Side-chain swaps in a minibinder against acyl carrier protein

The surface of acyl carrier protein covered by this binder had a hydrophobic patch in the middle, a cluster of acidic residues on one side, and serines and an arginine on the other. The binder, a 94-residue miniprotein, lay across it with its first and third helices.

Target sequence: MNKTIRDLLAKFGALPVAVDQIEDEADLYATGLSSFASVQLMLGIEEAFDIEFPDNLLNRKSFASIAAIERTVGMILDGRKVA

Starting binder sequence: SPEVLRAGRQIARRVIVDVLGVVLRENEPSPESIPRLSEEVHRRALEELERRAEEEIGRDGSEEVREKYAIAWELLKGYRGQIYLLLAFIILDQ

In silico complex, binder last:
């Protein structure tokens, strides 16, 4: 999961630093992630993990860090399994 | 098939995001413009999906390709609320 998210972030994030230099808990918006780049990243994540972000998870907290993205994807995958 | 359903969904969402990017570049977005831009994105996304469908079906008219685009079209028709949410996220959550 972590590697896949880092690859997607490198592809869509348009960040001024190399993604391998970004700590899992680092604030991505402070690093330079735009709201539109977040939407592009969301789309890439949906395609890679075969998920769809629910309306209530489309917010800054979901994309605030690599760790936040991992938690959000994990919640979506777990919710699908419960059903 | 589940694979064709997933492909159709991904086509619809990709068209929406692509059109959303075009509309945001053409306009000076503001909170007041969200309802208008949301309708514009939805309308243009349907037009763009039709264009892509005609192009791809013209090159590969297989049942699989036709089904993918039929699914994408039905899904996109229902995405008005999602388009609004995406615009609000971009414009308001700055």

Each variant carried one swap and was compared with the working design, meaning the best design up to that point. All structures, and every verdict on what a swap did to binding, came from computation rather than measurement.

1. Tyrosine in place of Gln10, in the binder's first helix, was predicted to be harmless. The glutamine had rested against the target's Glu47, and the aromatic ring did the same. A few contacts appeared along the third helix, but they brought no overall advantage, and the starting sequence remained the working design.

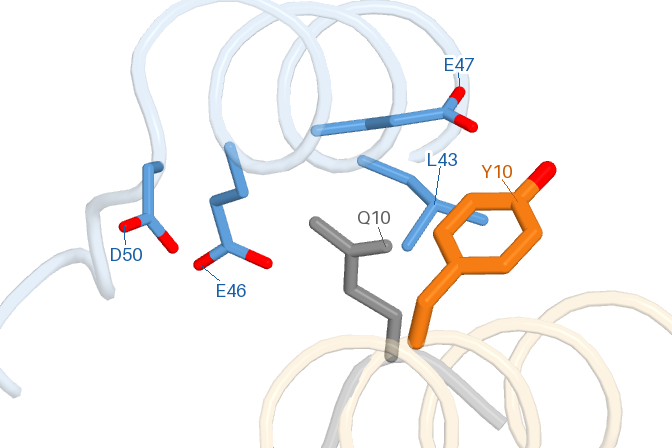
Tyrosine (orange) in place of Gln10 (gray), with the target's Leu43, Glu46, Glu47 and Asp50 in blue. Dashes in these pictures mark polar contacts in a single prediction; the description keeps to bonds found in a majority of the models.

2. With serine in place of Leu20, farther along the first helix, predicted binding was weaker. Leucine had packed against the target's Phe36, whereas serine hardly reached it, and the binder's Leu85 and Phe89 lost some packing too. A small polar side chain probably made a poor cover for the aromatic ring. Leucine stayed.

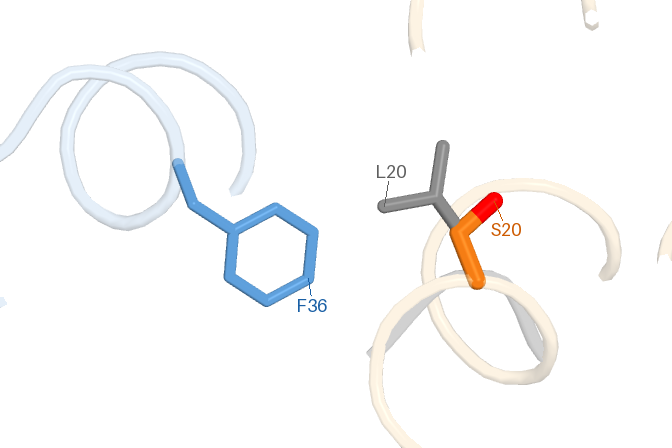
Serine in place of Leu20 near the target's Phe36, with the old binder laid onto the new pose.

3. Lysine in place of Arg9 left predicted affinity about where it was. This first-helix arginine had only grazed the target's Asp50 and Glu52, while lysine formed a salt bridge with Glu52. Exposed ion pairs often yield little because water competes for both partners, which may have applied here. The swap was not kept.

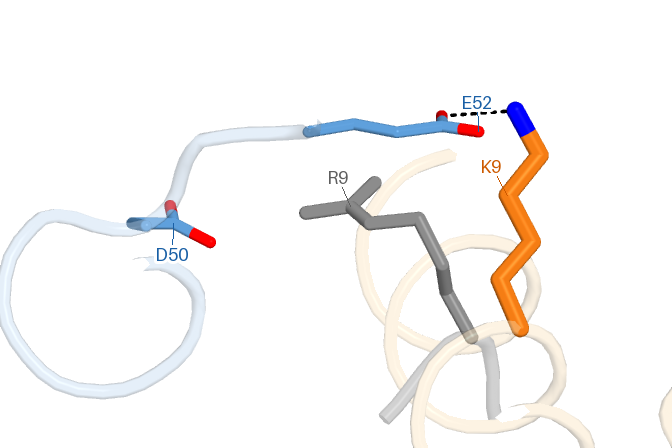
Lysine in place of Arg9, beside the target's Asp50 and Glu52.

4. The variant with lysine in place of Arg6 scored about level with the working design. Near the start of the first helix, arginine had both packed against the target's Asp50 and formed a salt bridge with it. Lysine preserved only the packing, suggesting that this bridge contributed little. Arg6 was retained.

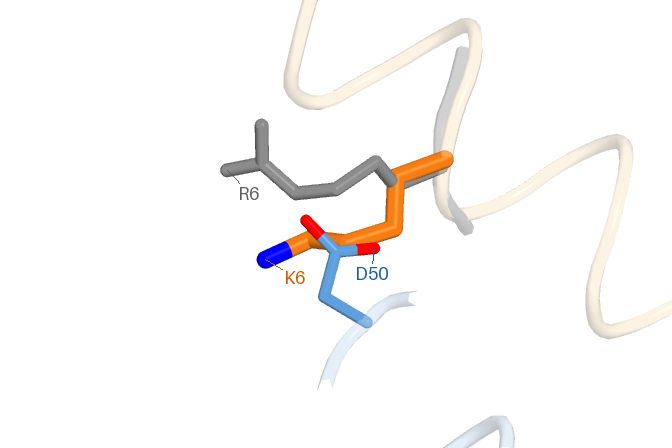
Lysine in place of Arg6, next to the target's Asp50.

5. Tyrosine in place of Arg14 was predicted to be harmful. From the first helix, arginine had lain against the target's Leu43 and paired its charge with Glu47. Tyrosine offered only a hydrogen bond to Glu47, and the binder's Leu20 also came off the target's Phe36. Arginine, which was kept, probably suited this border between hydrophobic and acidic surface because it combines a hydrocarbon stem with a charged tip.

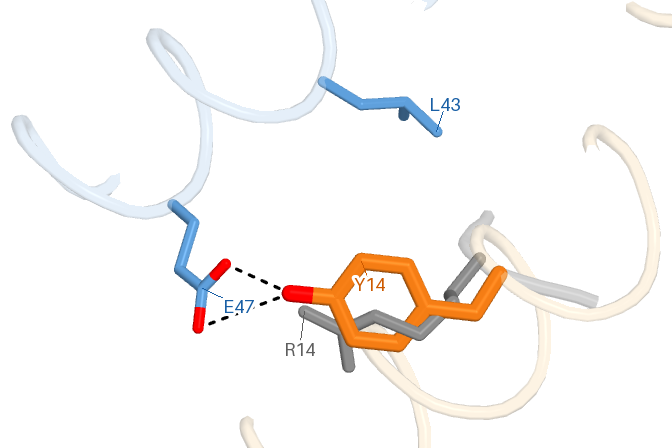
Tyrosine in place of Arg14, with the target's Leu43 and Glu47.

6. With asparagine in place of Asp93, at the end of the third helix, the binder was predicted to bind more tightly. Both residues packed against the target's Arg60 and hydrogen-bonded to it through their own backbone. Asparagine gave up a bond to the Arg60 backbone but added one from its backbone to the target's Ser35. Elsewhere, the binder's Leu86 gained contact with the target's Met42, while Leu20 lost its packing on the target's Phe36. The helix end may have settled better, though these mixed changes gave no clear explanation. This variant became the working design.

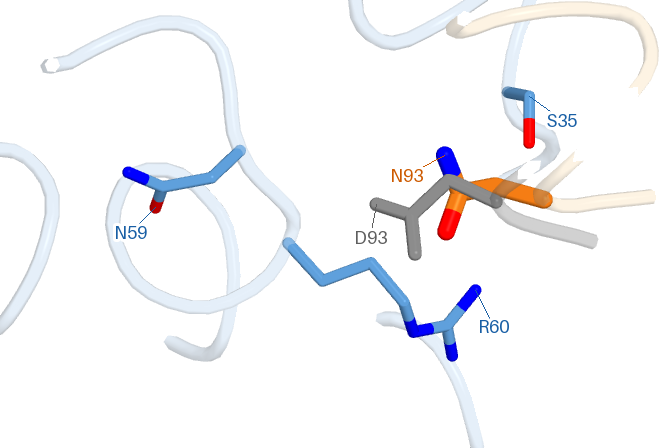
Asparagine in place of Asp93, among the target's Ser35, Asn59 and Arg60.

7. Predicted affinity was higher with arginine in place of Gln82, in the third helix. Glutamine had simply hydrogen-bonded to the target's Glu52. Arginine packed against that residue, formed salt bridges with the target's Glu46 and Asp55, and hydrogen-bonded to the backbone of its Phe53. The binder's Tyr79 also gained a hydrogen bond to Glu52. A long, positive side chain apparently fitted the acidic cluster well enough to outweigh contacts lost by the binder's Arg9 and Leu85. The swap was carried forward.

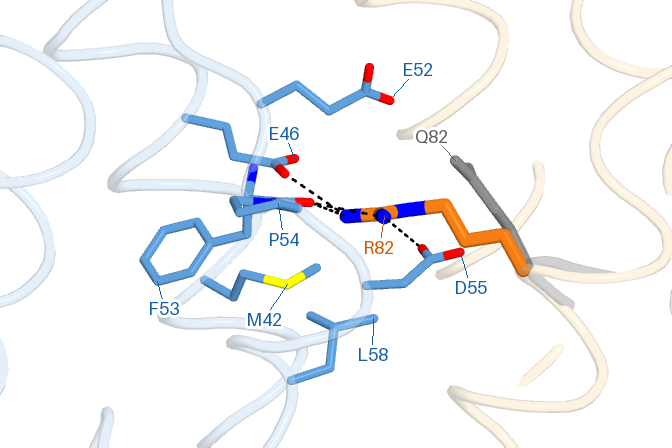
Arginine in place of Gln82, with target residues including Glu46, Glu52, Phe53 and Asp55.

8. Tryptophan in place of Arg13 scored far below the working design. This first-helix arginine had formed salt bridges with the target's Glu46 and Glu52 while touching its Leu43. Tryptophan held on to Leu43 alone, and the binder's Arg6, Leu86 and Ile90 lost contacts as well. The bulky neutral ring could not pair with the acids and may have disturbed the wider fit, so Arg13 stayed.

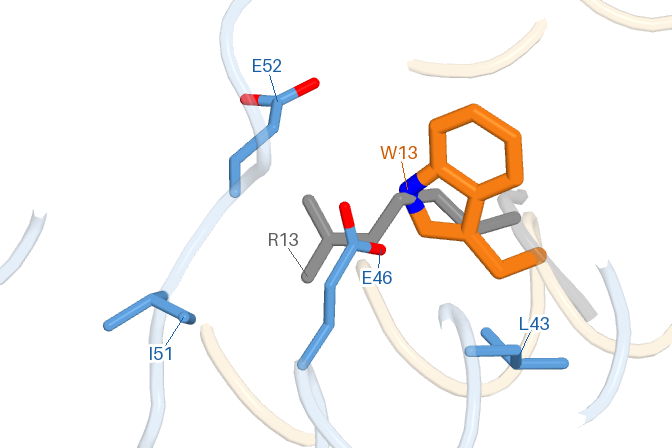
Tryptophan in place of Arg13, facing the target's Leu43, Glu46, Ile51 and Glu52.

9. Glutamate in place of Asn93 made little difference to predicted binding. In this comparison, asparagine packed against the target's Arg60 and made a backbone hydrogen bond to its Ser35, whereas the glutamate backbone bonded to Arg60. Since an acid was tolerated at this helix end, the earlier gain from replacing aspartate was unlikely to reflect the removal of negative charge alone. The working design kept Asn93.

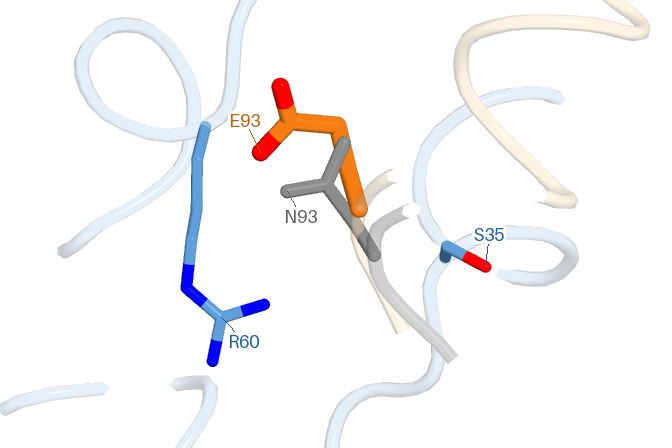
Glutamate in place of Asn93, near the target's Ser35 and Arg60.

10. With lysine in place of Leu20, the binder was predicted to bind much more weakly. Leucine by then only brushed the target's Phe36, and lysine lay against its Val39 instead. The binder's Val17 and Leu86 lost packing, and Arg82 lost its salt bridge to the target's Asp55. Bringing a charge onto the hydrophobic patch was the likely cost, and the swap was discarded.

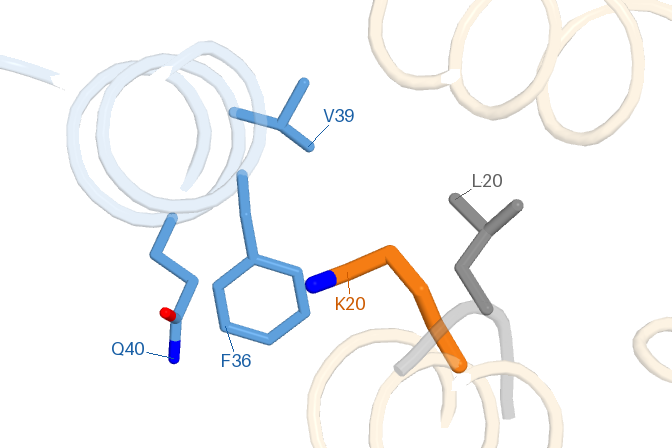
Lysine in place of Leu20, with the target's Phe36, Val39 and Gln40.

11. Serine in place of Phe89, in the third helix, was predicted to be very harmful. The phenyl ring had nestled among the target's Ser35, Ser38, Val39, Leu58 and Asn59. Serine made only glancing contact with Ser35 and Val39, presumably leaving most of that space unfilled. Phenylalanine was retained.

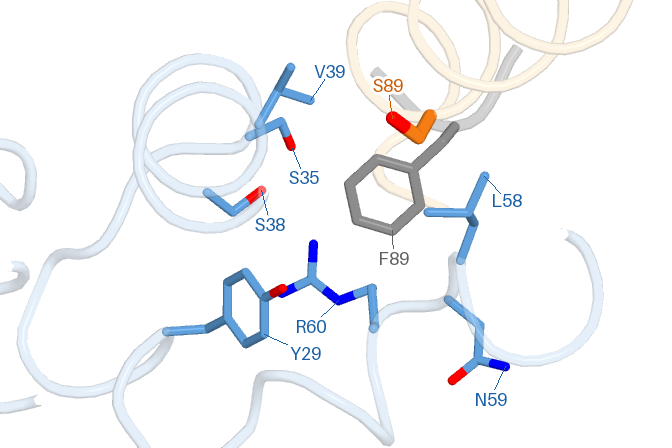
Serine in place of Phe89, with target residues including Ser35, Ser38, Val39, Leu58 and Asn59.

12. Lysine in place of Ile90 gave a far lower predicted affinity. From the third helix, isoleucine had covered the target's Ser35, Phe36 and Val39. The variant could not be placed reliably on the target, so its contacts were unknown. One plausible reading is that this largely nonpolar spot could not accommodate a charge. Ile90 stayed.

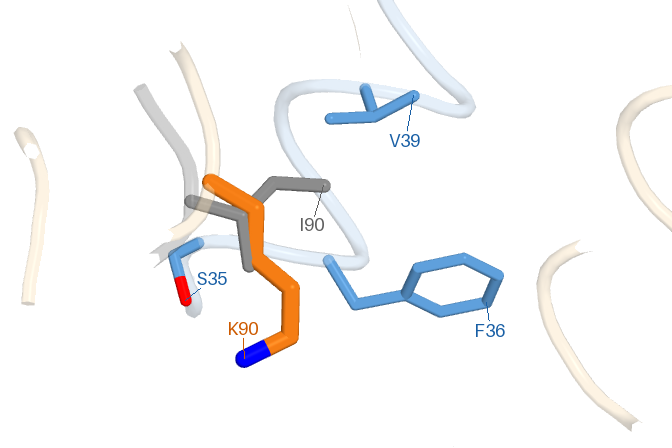
Lysine in place of Ile90, with the target's Ser35, Phe36 and Val39.

13. Isoleucine in place of Leu20 was predicted to be helpful. Where leucine had only skimmed the target's Phe36, isoleucine packed against it. The two are equal in size and both hydrophobic, but isoleucine branches closer to the backbone, a shape that seemingly met the ring better. Ile20 joined Arg82 and Asn93 in the working design.

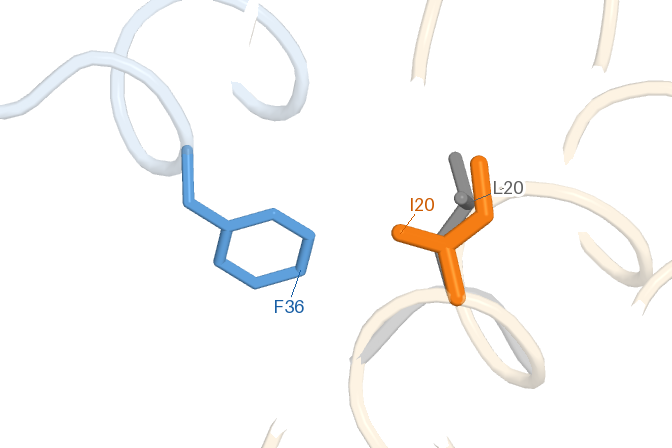
Isoleucine in place of Leu20, beside the target's Phe36.

14. Predicted binding was weaker with lysine in place of Arg82. In the working design, arginine bridged to the target's Glu46, Glu52 and Asp55 and hydrogen-bonded to its Phe53 backbone. Lysine kept only the Asp55 bridge, and the binder's Tyr79 lost its bond to Glu52. Positive charge alone seemed insufficient, probably because arginine's broad, flat tip can donate hydrogen bonds to more widely spread partners. Arg82 was kept.

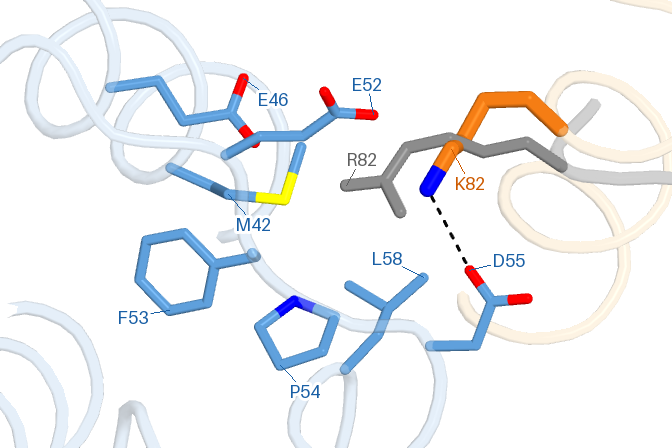
Lysine in place of Arg82, amid target residues including Glu46, Glu52, Phe53 and Asp55.

15. The variant with valine in place of Phe89 scored below the working design and was set aside. Valine still touched the target's Val39 but fell short of Ser35, Ser38, Leu58, Asn59 and Arg60, all of which the ring had reached. Contacts along the binder's first helix shifted too. A short hydrophobic side chain apparently could not stand in for the ring.

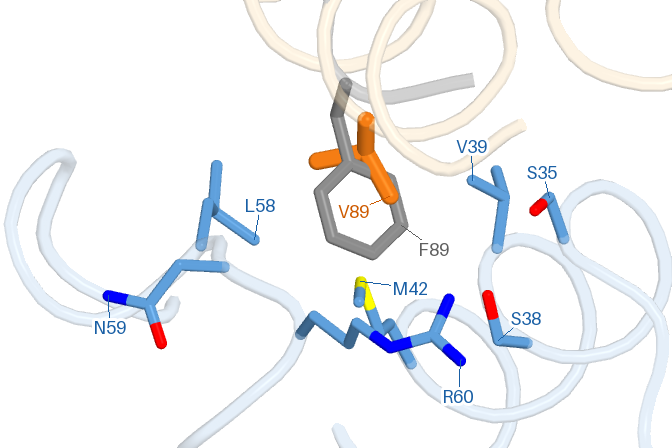
Valine in place of Phe89, with target residues including Ser35, Val39, Leu58 and Arg60.

16. Leucine in place of Arg82 lowered predicted affinity. Arginine's salt bridges and its hydrogen bond to the target backbone disappeared, and leucine found no lasting contact of its own. The binder's Tyr79 and Leu86 also parted from the target's Glu52 and Leu58, respectively. A nonpolar side chain seemed to offer the acidic cluster nothing, and arginine remained.

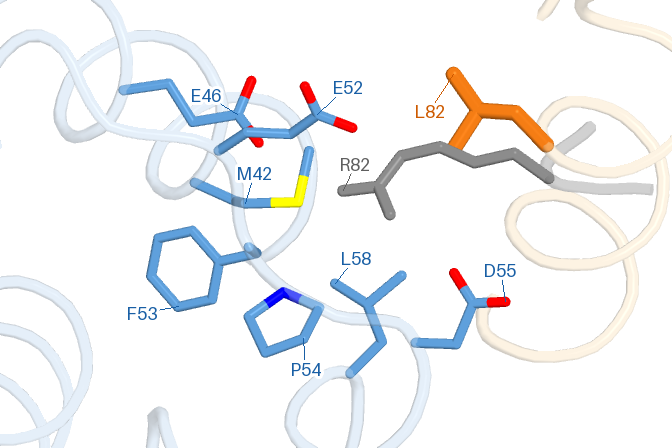
Leucine in place of Arg82, near target residues including Glu46, Glu52, Asp55 and Leu58.

17. Lysine in place of Arg13 was predicted to be harmless. It preserved the packing on the target's Leu43 and the salt bridge with Glu46, while giving up arginine's contacts with Glu52 and the Ile51 backbone. Set beside the tryptophan result, this suggested that a flexible, positive side chain reaching Glu46 was the main requirement. The working design did not change.

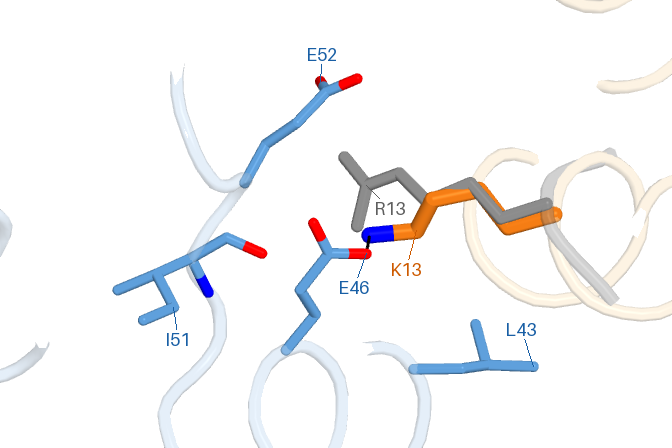
Lysine in place of Arg13, with the target's Leu43, Glu46, Ile51 and Glu52.

18. With methionine in place of Phe89, predicted binding was far weaker. Methionine reached the target's Ser38, Val39 and Asn59 but missed Ser35, Leu58 and Arg60, and some first-helix contacts rearranged. A flexible chain probably could not reproduce the fit of a rigid, flat ring, although the contacts did not explain why it cost more than the smaller valine. Phe89 stayed.

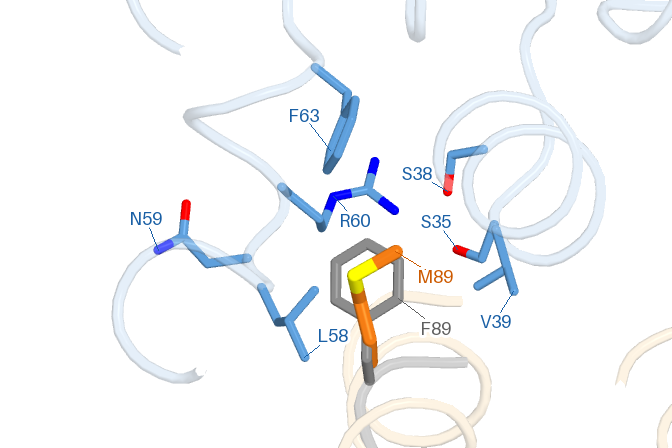
Methionine in place of Phe89, among target residues including Ser38, Val39, Leu58 and Asn59.

The best design overall was variant 13, with isoleucine in place of Leu20, arginine in place of Gln82 and asparagine in place of Asp93. It was predicted to bind far more tightly than the starting design, and its interface was modelled with confidence.

Final binder sequence: SPEVLRAGRQIARRVIVDVIGVVLRENEPSPESIPRLSEEVHRRALEELERRAEEEIGRDGSEEVREKYAIAWELLKGYRGRIYLLLAFIILNQ

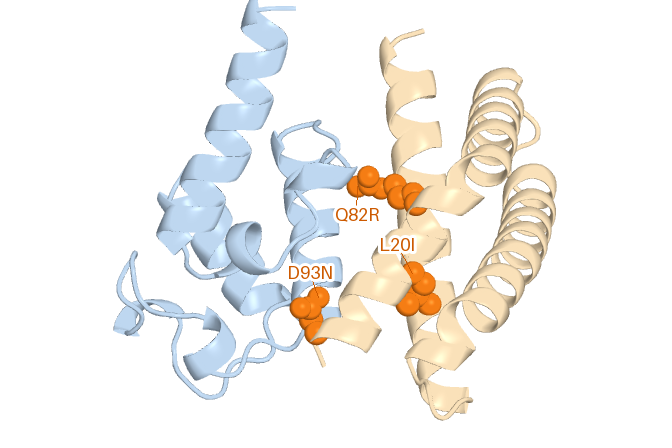
The whole final complex, with the target in pale blue, the binder in pale orange and the side chains that differ from the start as orange spheres.

Over the target's hydrophobic patch, the predictions favored nonpolar side chains of particular shapes: phenylalanine at binder position 89 against the target's Val39 and Leu58, and isoleucine at positions 20 and 90 against its Phe36. Toward the acidic cluster they favored positive charge, specifically arginine at position 82, either arginine or lysine at 13, and arginine over tyrosine at 14. At position 93, asparagine was preferred to aspartate, and glutamate did about as well as asparagine. Positions 6, 9 and 10 tolerated the swaps tried. The changes to avoid, by these predictions, were lysine at 20 or 90, serine at 20, a small or flexible substitute for the ring at 89, lysine at 82, and an uncharged side chain at 13, 14 or 82.